# Reshaping an antibody interface against yeast Twinfilin-1

Our target is the ADF-H domain of Twinfilin-1 from Saccharomyces cerevisiae: PLSLTFRVNSEKPINEILDSEGKNLIIFQIDPSNETIQIVQSDTCPSVDELYIDLPGPSYTIFRQGDSSFFIYSCPSGSKVKDRMIYASNKNGFINYLKNDQKIAFSKVVEIGDFVELDKSLLMATNK

Our starting binder is an antibody Fv, numbered sequentially along each chain: VH: QVQLQESGPGLVKPSETLSLTCTVSGFSVSFFYLHWVRQAPGKGLEWLGVISGSEKTEYNTPFTSRLTISVDTSKNQFSLKLSSVTAADTAVYYCARLSRRPLDHWGQGTLVTVSS VL: EIVLTQSPDFQSVTPKEKVTITCRASQSVKSLLHWYQQKPDQSPKLLIKHASTLHSGIPSRFSGSGSGTDFTLTINSLEAEDAATYYCQQVYSGPLTFGQGTKLEIK

The two are predicted to dock like this:
């Protein structure tokens, strides 16, 4: 697996945000200029029906529902080639960092284009 | 802390161009959709348009010929220009960030009066 | 364009009473309807997102319901600080639109 090239820039440990603040949704973006992976938003999202990510570029998302944790990689069709390459090449390293360093395991890794294309049944079928 | 703040002249003469800047802190303008909304005195909220960090824009239909929204990622700002203003353009102008569909953070608003 | 029509336009209410405000969309917006509170001389504040989810920091006396075309904002046991104008807003389809507003005043 690729080593994590970019530093994760977070004021709080990611598992603390998920466990202590009652958040179940964290959205990350890469900042290539500073070579960091940044939290751009954390939120409480009660259901997959409210799972919308309104960002103009690619992102990684942690979403927890019930006993399941999902990693969602979104790469909108209008994304620059450079950005698509950066996110694709860092995805597995970031997942490994989350598993090994933050102890966040995922039930499913979901890859989508524009976020409106998310087939929410894929997330619910995993839980059933 | 996420903050947005509008700035610009409070008085604009008819037929001139209204120009406002929204200065942003706590997030990068390149990561979010950024909106302008206005409110005439005693009236409701009116959406003007949106810009992304990739400089894609969408404007509300009545404003397509007069409105320009732009972004300056190096200054972490985005801006509004509304040309050929009349008294009907007198309003409080707000900048706002869209996240997960709602406009979750708003500037404090700036009143622009169009008066001869 | 999706038109949002709120009812009532204005209501004078007594503290501790239940208040109901409705928003009707000209076509389905699914659950992509949000409620904002605006006090005099202040910017709008997000109150309810996605029809029924309380935004962080909003008191539990506020609740929202509905889907499709018919939506309701409810204030259980109104407090004096709830005197404000309330707006619904849809983001299902551009252009983004707001309801005309509902002004609540305290008797």
């Amino acid at each position: 697996p690729l080593s994590l090239t970019f530093r994760v820039n977070s004021e709080k440990p990611i598992n603390e945000i998920l466990d202590s603040e009652g958040k179940n949704l964290i959205i990350f973006q890469i900042d290539p200029s500073n070579e960091t992976i940044q939290i751009v938003q954390s939120d409480t999202c009660p259901s997959v029906d409210e799972l919308y990510i309104d960002l103009p570029g690619p992102s990684y998302t942690i979403f927890r529902q019930g006993d399941s944790s999902f990693f969602i990689y979104s790469c909108p069709s209008g994304s620059k080639v450079k950005d698509r390459m950066i996110y694709a090449s860092n995805k597995n390293g970031f997942i490994n960092y989350l598993k090994n360093d933050q102890k966040i395991a995922f039930s499913k890794v979901v890859e989508i284009g524009d976020f409106v294309e998310l087939d929410k049944s894929l997330l619910m079928a995993t839980n059933k | 802390q996420v903050q947005l703040q509008e700035s610009g002249p409070g008085l604009v003469k008819p037929s001139e161009t209204l120009s406002l800047t929204c200065t942003v802190s706590g997030f990068s303008v390149s990561f979010f959709y950024l909106h302008w909304v206005r409110q005439a005195p005693g009236k409701g909220l009116e959406w003007l348009g949106v810009i992304s960090g990739s400089e894609k824009t969408e404007y509300n239909t009545p404003f397509t010929s007069r409105l320009t929204i732009s972004v300056d990622t190096s200054k972490n700002q985005f801006s509004l220009k509304l040309s050929s203003v009349t008294a009907a353009d007198t309003a409080v102008y707000y900048c706002a960030r869209l996240s997960r569909r709602p406009l979750d953070h708003w500037g404090q608003g700036t009143l622009v009066t169009v008066s001869s | 364009e999706i038109v949002l029509t709120q009812s009532p336009d204005f209501q004078s209410v007594t503290p501790k009473e239940k208040v109901t405000i409705t928003c009707r969309a000209s076509q389905s917006v699914k659950s992509l309807l949000h409620w904002y509170q605006q006090k005099p001389d202040q910017s709008p504040k997000l109150l309810i997102k996605h029809a029924s989810t309380l935004h962080s920091g909003i008191p539990s006396r506020f609740s929202g319901s509905g889907s499709g075309t018919d939506f309701t904002l409810t204030i259980n046991s109104l407090e004096a600080e709830d005197a404000a104008t309330y707006y619904c807003q849809q983001v299902y389809s551009g252009p983004l639109t707001f309801g005309q507003g509902t002004k609540l005043e305290i008797k």

None of these binders has been made or tested, so structures and binding effects alike are predictions.

## CDR-H3 and the neighboring loops

We begin with H:L98R in CDR-H3, where H: marks the heavy chain, L: marks the light chain and target residues go unprefixed. This mutant ranks far better than the start. The leucine merely rests against D54, while the arginine forms a salt bridge with it, and a positive charge probably suits that carboxylate better than a hydrocarbon does. This becomes our working design.

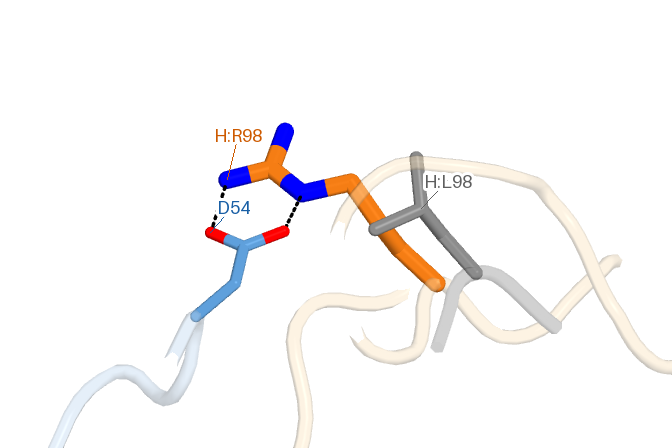
Here is H:L98R beside D54, with the old side chain gray, the new one orange and the target blue. In every panel, a dashed line is a polar contact in that particular model; a bond that most other predictions lack is treated as absent in the text.

Next comes L:V91T in CDR-L3, which ranks about the same. Neither side chain holds a lasting contact with the target. Elsewhere, H:R101 loses its salt bridge to D54 and L:K30 gains one to E117, shifts that may offset each other. We keep the valine.

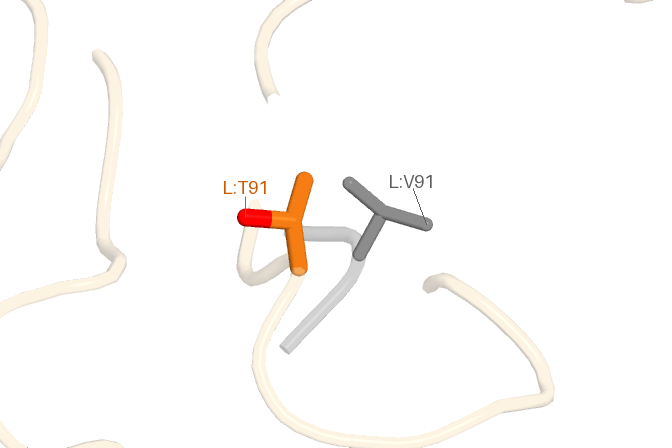
L:V91T appears with no target residue near enough to draw.

Now we combine H:S30F in CDR-H1, H:G53D in CDR-H2 and L:T53W in CDR-L2, and the calculation strongly disfavors the mutant. Originally, both heavy-chain residues only graze P56, while L:T53 lies against P46 and hydrogen-bonds to E50. Tryptophan might fit that spot poorly, but the mutant cannot be placed reliably on the target, so the cause stays open. We discard it.

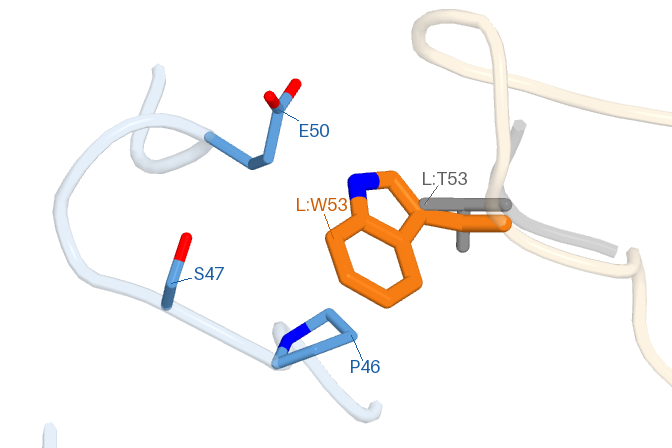
L:T53W is shown with P46, S47 and E50.

Suppose we pair H:R98L with H:S99G in CDR-H3. The modelled interface deteriorates sharply. The salt bridge to D54 reverts to simple packing, and glycine lacks the hydroxyl with which serine can hydrogen-bond to Q41. Both losses plausibly contribute, and the working design stands.

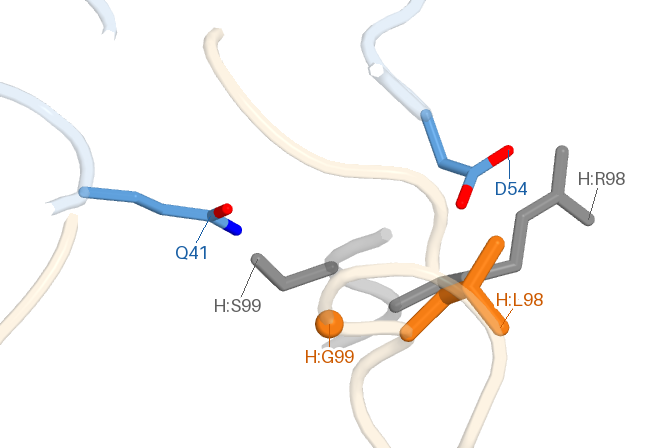
H:R98L and H:S99G are drawn with Q41 and D54.

With H:S30W and H:G53D together, we have a mutant expected to be a weaker binder. The tryptophan reaches P32, but the aspartate finds no stable partner where glycine brushed P56 and K80. Perhaps that loop needs glycine's flexibility, though the contacts do not settle it. Neither replacement stays.

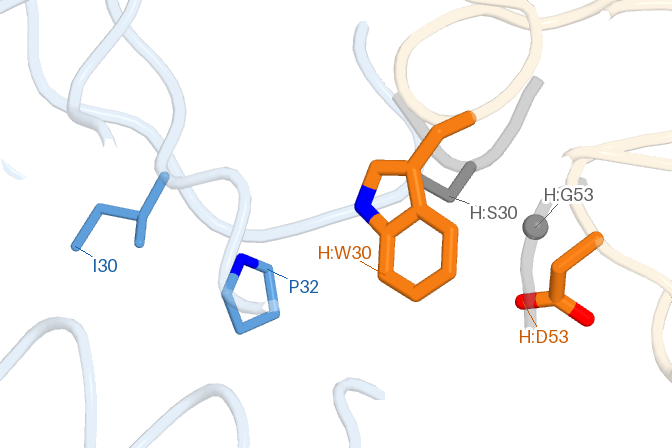
H:S30W and H:G53D appear with I30 and P32.

Take H:Y33R in CDR-H1, H:G53A in CDR-H2 and L:S31K in CDR-L1. This combination ranks far worse and is dropped. In the working design, H:Y33 spreads over D54, L55 and P56, whereas L:S31 has no persistent partner. Losing that broad aromatic surface is a reasonable suspect, but we have simultaneous changes and no trustworthy new structure.

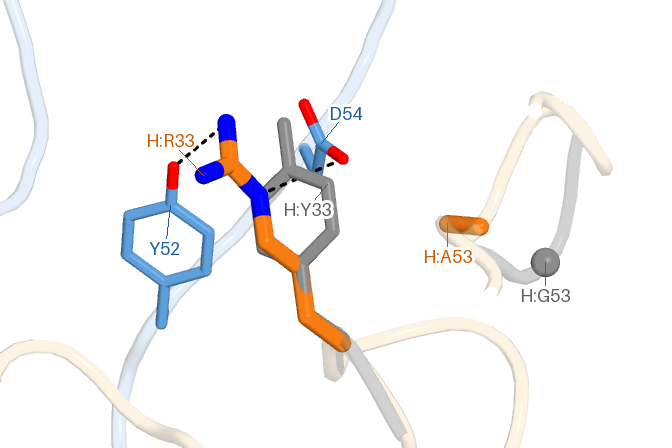
H:Y33R and H:G53A are shown near Y52 and D54, with the old binder laid onto the new pose.

## The surface from Q29 to D54

We turn to H:F31Y in CDR-H1 with H:R100L in CDR-H3, and the prediction is a much weaker binder. H:F31 normally sits against Q29, D31 and V40. H:R100 lies along L25, I27, Q41 and Y52, pairs with D43 and hydrogen-bonds to the E50 backbone. Leucine cannot supply those polar links, but the mutant's placement is too uncertain to blame either replacement. We leave both behind.

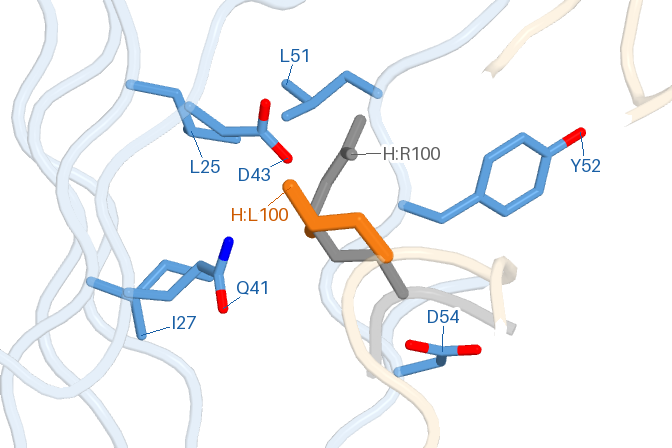
H:R100L is drawn among L25, I27, Q41, D43, L51, Y52 and D54.

What about H:R101K, one step along CDR-H3? It ranks slightly better, and we carry it forward. Like arginine, lysine touches Y52 and D54, forms a salt bridge with D54 and hydrogen-bonds to it through the binder's backbone. These unchanged contacts do not explain the small gain.

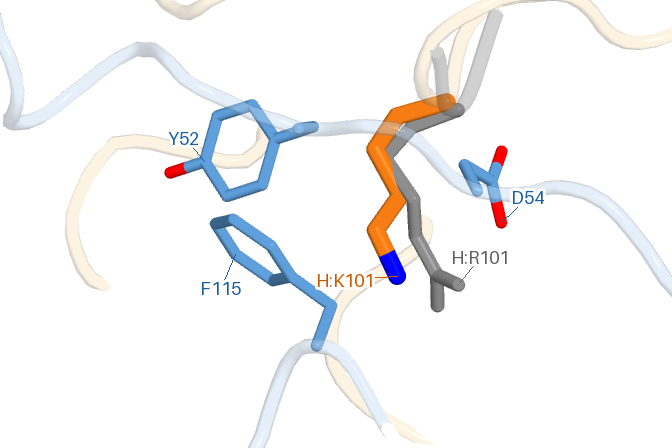
H:R101K appears with Y52, D54 and F115.

Our next mutant joins H:S52D in CDR-H2 to H:S99A and H:K101L, and the ranking hardly moves. Aspartate meets P56 as serine did, while alanine gives up the hydrogen bond to Q41. Leucine loses the salt bridge to D54 but preserves the packing and the backbone hydrogen bond, which suggests that charge is dispensable at H:101. The working design is unchanged.

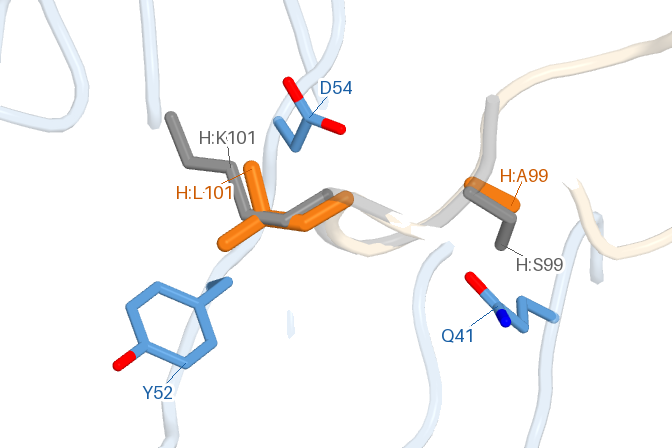
H:K101L and H:S99A are shown with Q41, Y52 and D54.

Now consider H:D104S in CDR-H3 with L:H50N in CDR-L2. The pair is heavily disfavored by the calculation, and we pass it over. H:D104 only skims Q41, while L:H50 leans on E50 and Y52. The histidine ring may matter, or the aspartate may support its own loop; without a dependable model of the mutant complex, we cannot tell.

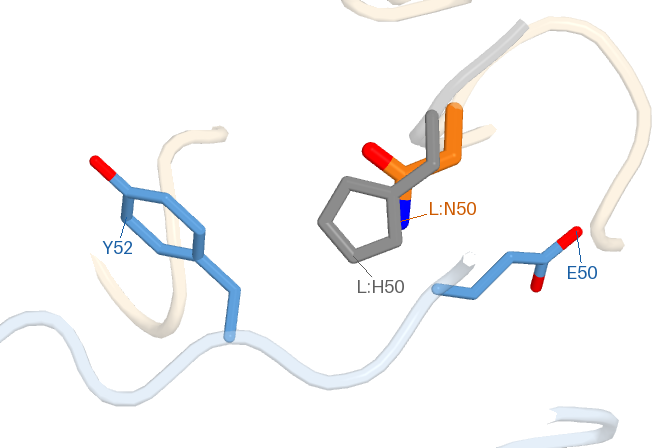
L:H50N is shown beside E50 and Y52.

H:F31W on its own leaves the modelled interface about as good as before. The larger ring retains Q29, D31 and V40 and extends to Q38, while H:R100 loses a hydrogen bond to the Y52 backbone. Covering more surface brings no clear benefit here, so we do not adopt this mutant.

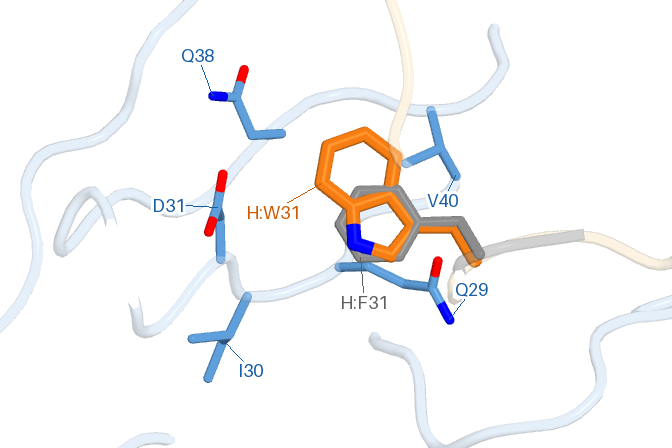
H:F31W appears with Q29, I30, D31, Q38 and V40.

Put H:F31W together with H:S52D and H:S99I, and the modelled interface improves. Tryptophan again reaches Q38, and aspartate stays against P56. Isoleucine trades serine's hydrogen bond for packing against Q41 and L55. That nonpolar fit is a tempting explanation, since the other replacements have each appeared in neutral mutants, but we never see it alone. All three enter the working design.

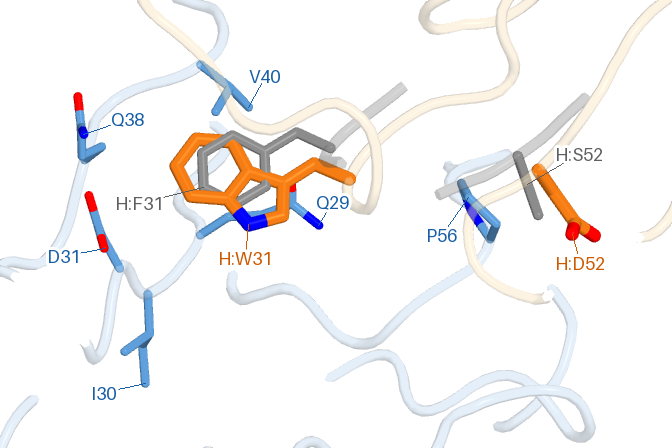
H:F31W and H:S52D are drawn with Q29, I30, D31, Q38, V40 and P56.

## CDR-H1 and CDR-H3 along the target's strands

We follow with H:L34W in CDR-H1 and H:R100M. This mutant is expected to be a stronger binder, and both replacements go forward. Methionine gives up arginine's salt bridge and hydrogen bonds and settles against L25, I27 and L51, a hydrophobic patch that plausibly suits its flexible, nonpolar chain. Neither residue at H:34 steadily touches the target, yet nearby H:F27 now meets V40 and H:W31 hydrogen-bonds to Q29. The new tryptophan may therefore act by adjusting CDR-H1, and we cannot divide the credit.

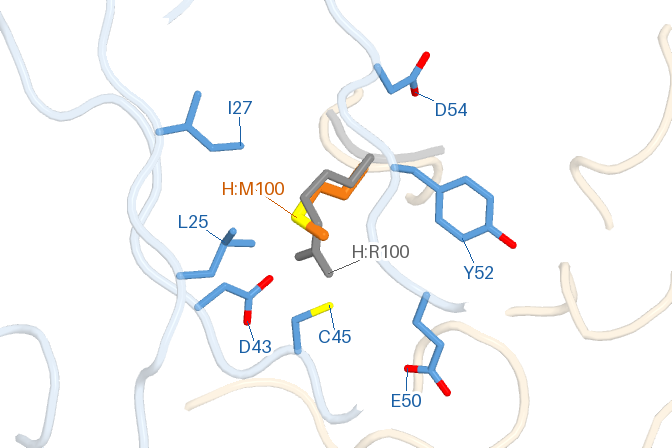
H:R100M is shown among L25, I27, D43, C45, E50, Y52 and D54.

In this setting we make H:R98L alone, and it ranks far worse. Leucine still touches D54, but the salt bridge is gone. Its neighbors loosen too, with H:I99 leaving Q41 and H:M100 leaving I27. We keep the arginine and infer that its charge pair helps seat the loop.

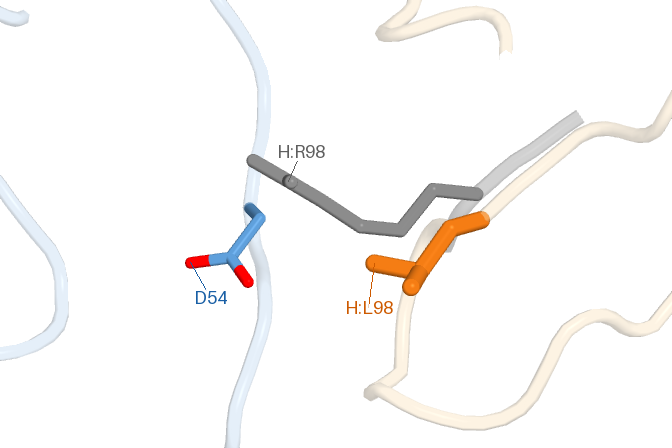
H:R98L appears beside D54.

Over in CDR-H1 we try H:F27K, and the modelled interface deteriorates greatly. Lysine exchanges the ring's contact with V40 for a hydrogen bond to the I39 backbone. Meanwhile, the hydrogen bonds from H:W31 to Q29 and from H:R97 to the V40 backbone disappear. The phenylalanine seems to brace its surroundings, and it stays.

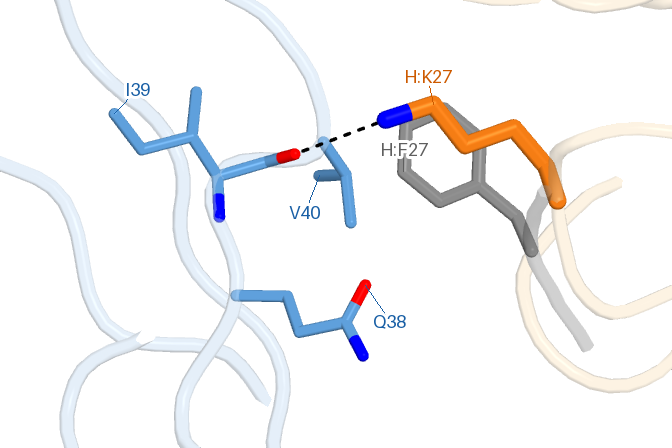
H:F27K is drawn with Q38, I39 and V40.

## The interface as a whole

The best design overall ranks far better than the start, and its interface is predicted with confidence. It carries H:F31W, H:L34W, H:S52D, H:L98R, H:S99I, H:R100M and H:R101K.

Here is its sequence: VH: QVQLQESGPGLVKPSETLSLTCTVSGFSVSWFYWHWVRQAPGKGLEWLGVIDGSEKTEYNTPFTSRLTISVDTSKNQFSLKLSSVTAADTAVYYCARRIMKPLDHWGQGTLVTVSS VL: EIVLTQSPDFQSVTPKEKVTITCRASQSVKSLLHWYQQKPDQSPKLLIKHASTLHSGIPSRFSGSGSGTDFTLTINSLEAEDAATYYCQQVYSGPLTFGQGTKLEIK

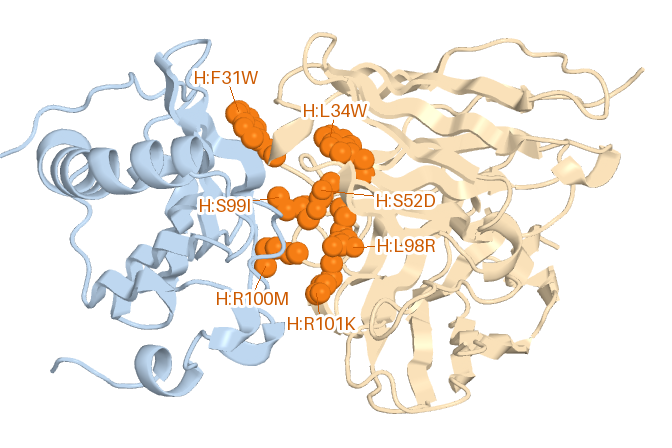
The whole complex shows the target pale blue, the binder pale orange and the side chains that differ from the start as orange spheres.

So what does this target want? Most clearly, the predictions favor arginine at H:98, opposite D54, a preference that single replacements show in both directions. Beside it, they favor nonpolar packing, with isoleucine at H:99 against I27, Q41 and L55 and methionine at H:100 against L25, I27 and L51, although each arrives with other changes. At H:101, lysine has a slight edge over arginine, but packing and the backbone hydrogen bond appear to matter more than charge.

Around that center, the favored design lays aromatic rings at H:27, H:31, H:32 and H:33 across V40, L55 and P56. Its light chain keeps L:L32 against Y52, the positive L:K49 opposite D43, and the polar L:H50 and L:T53 beside E50.

The predictions argue directly against leucine at H:98 and lysine at H:27. They also disfavor the combinations that replace H:Y33, H:G53, H:D104, L:H50 or L:T53, and the pairing of H:F31Y with H:R100L, though the individual culprits there remain unknown.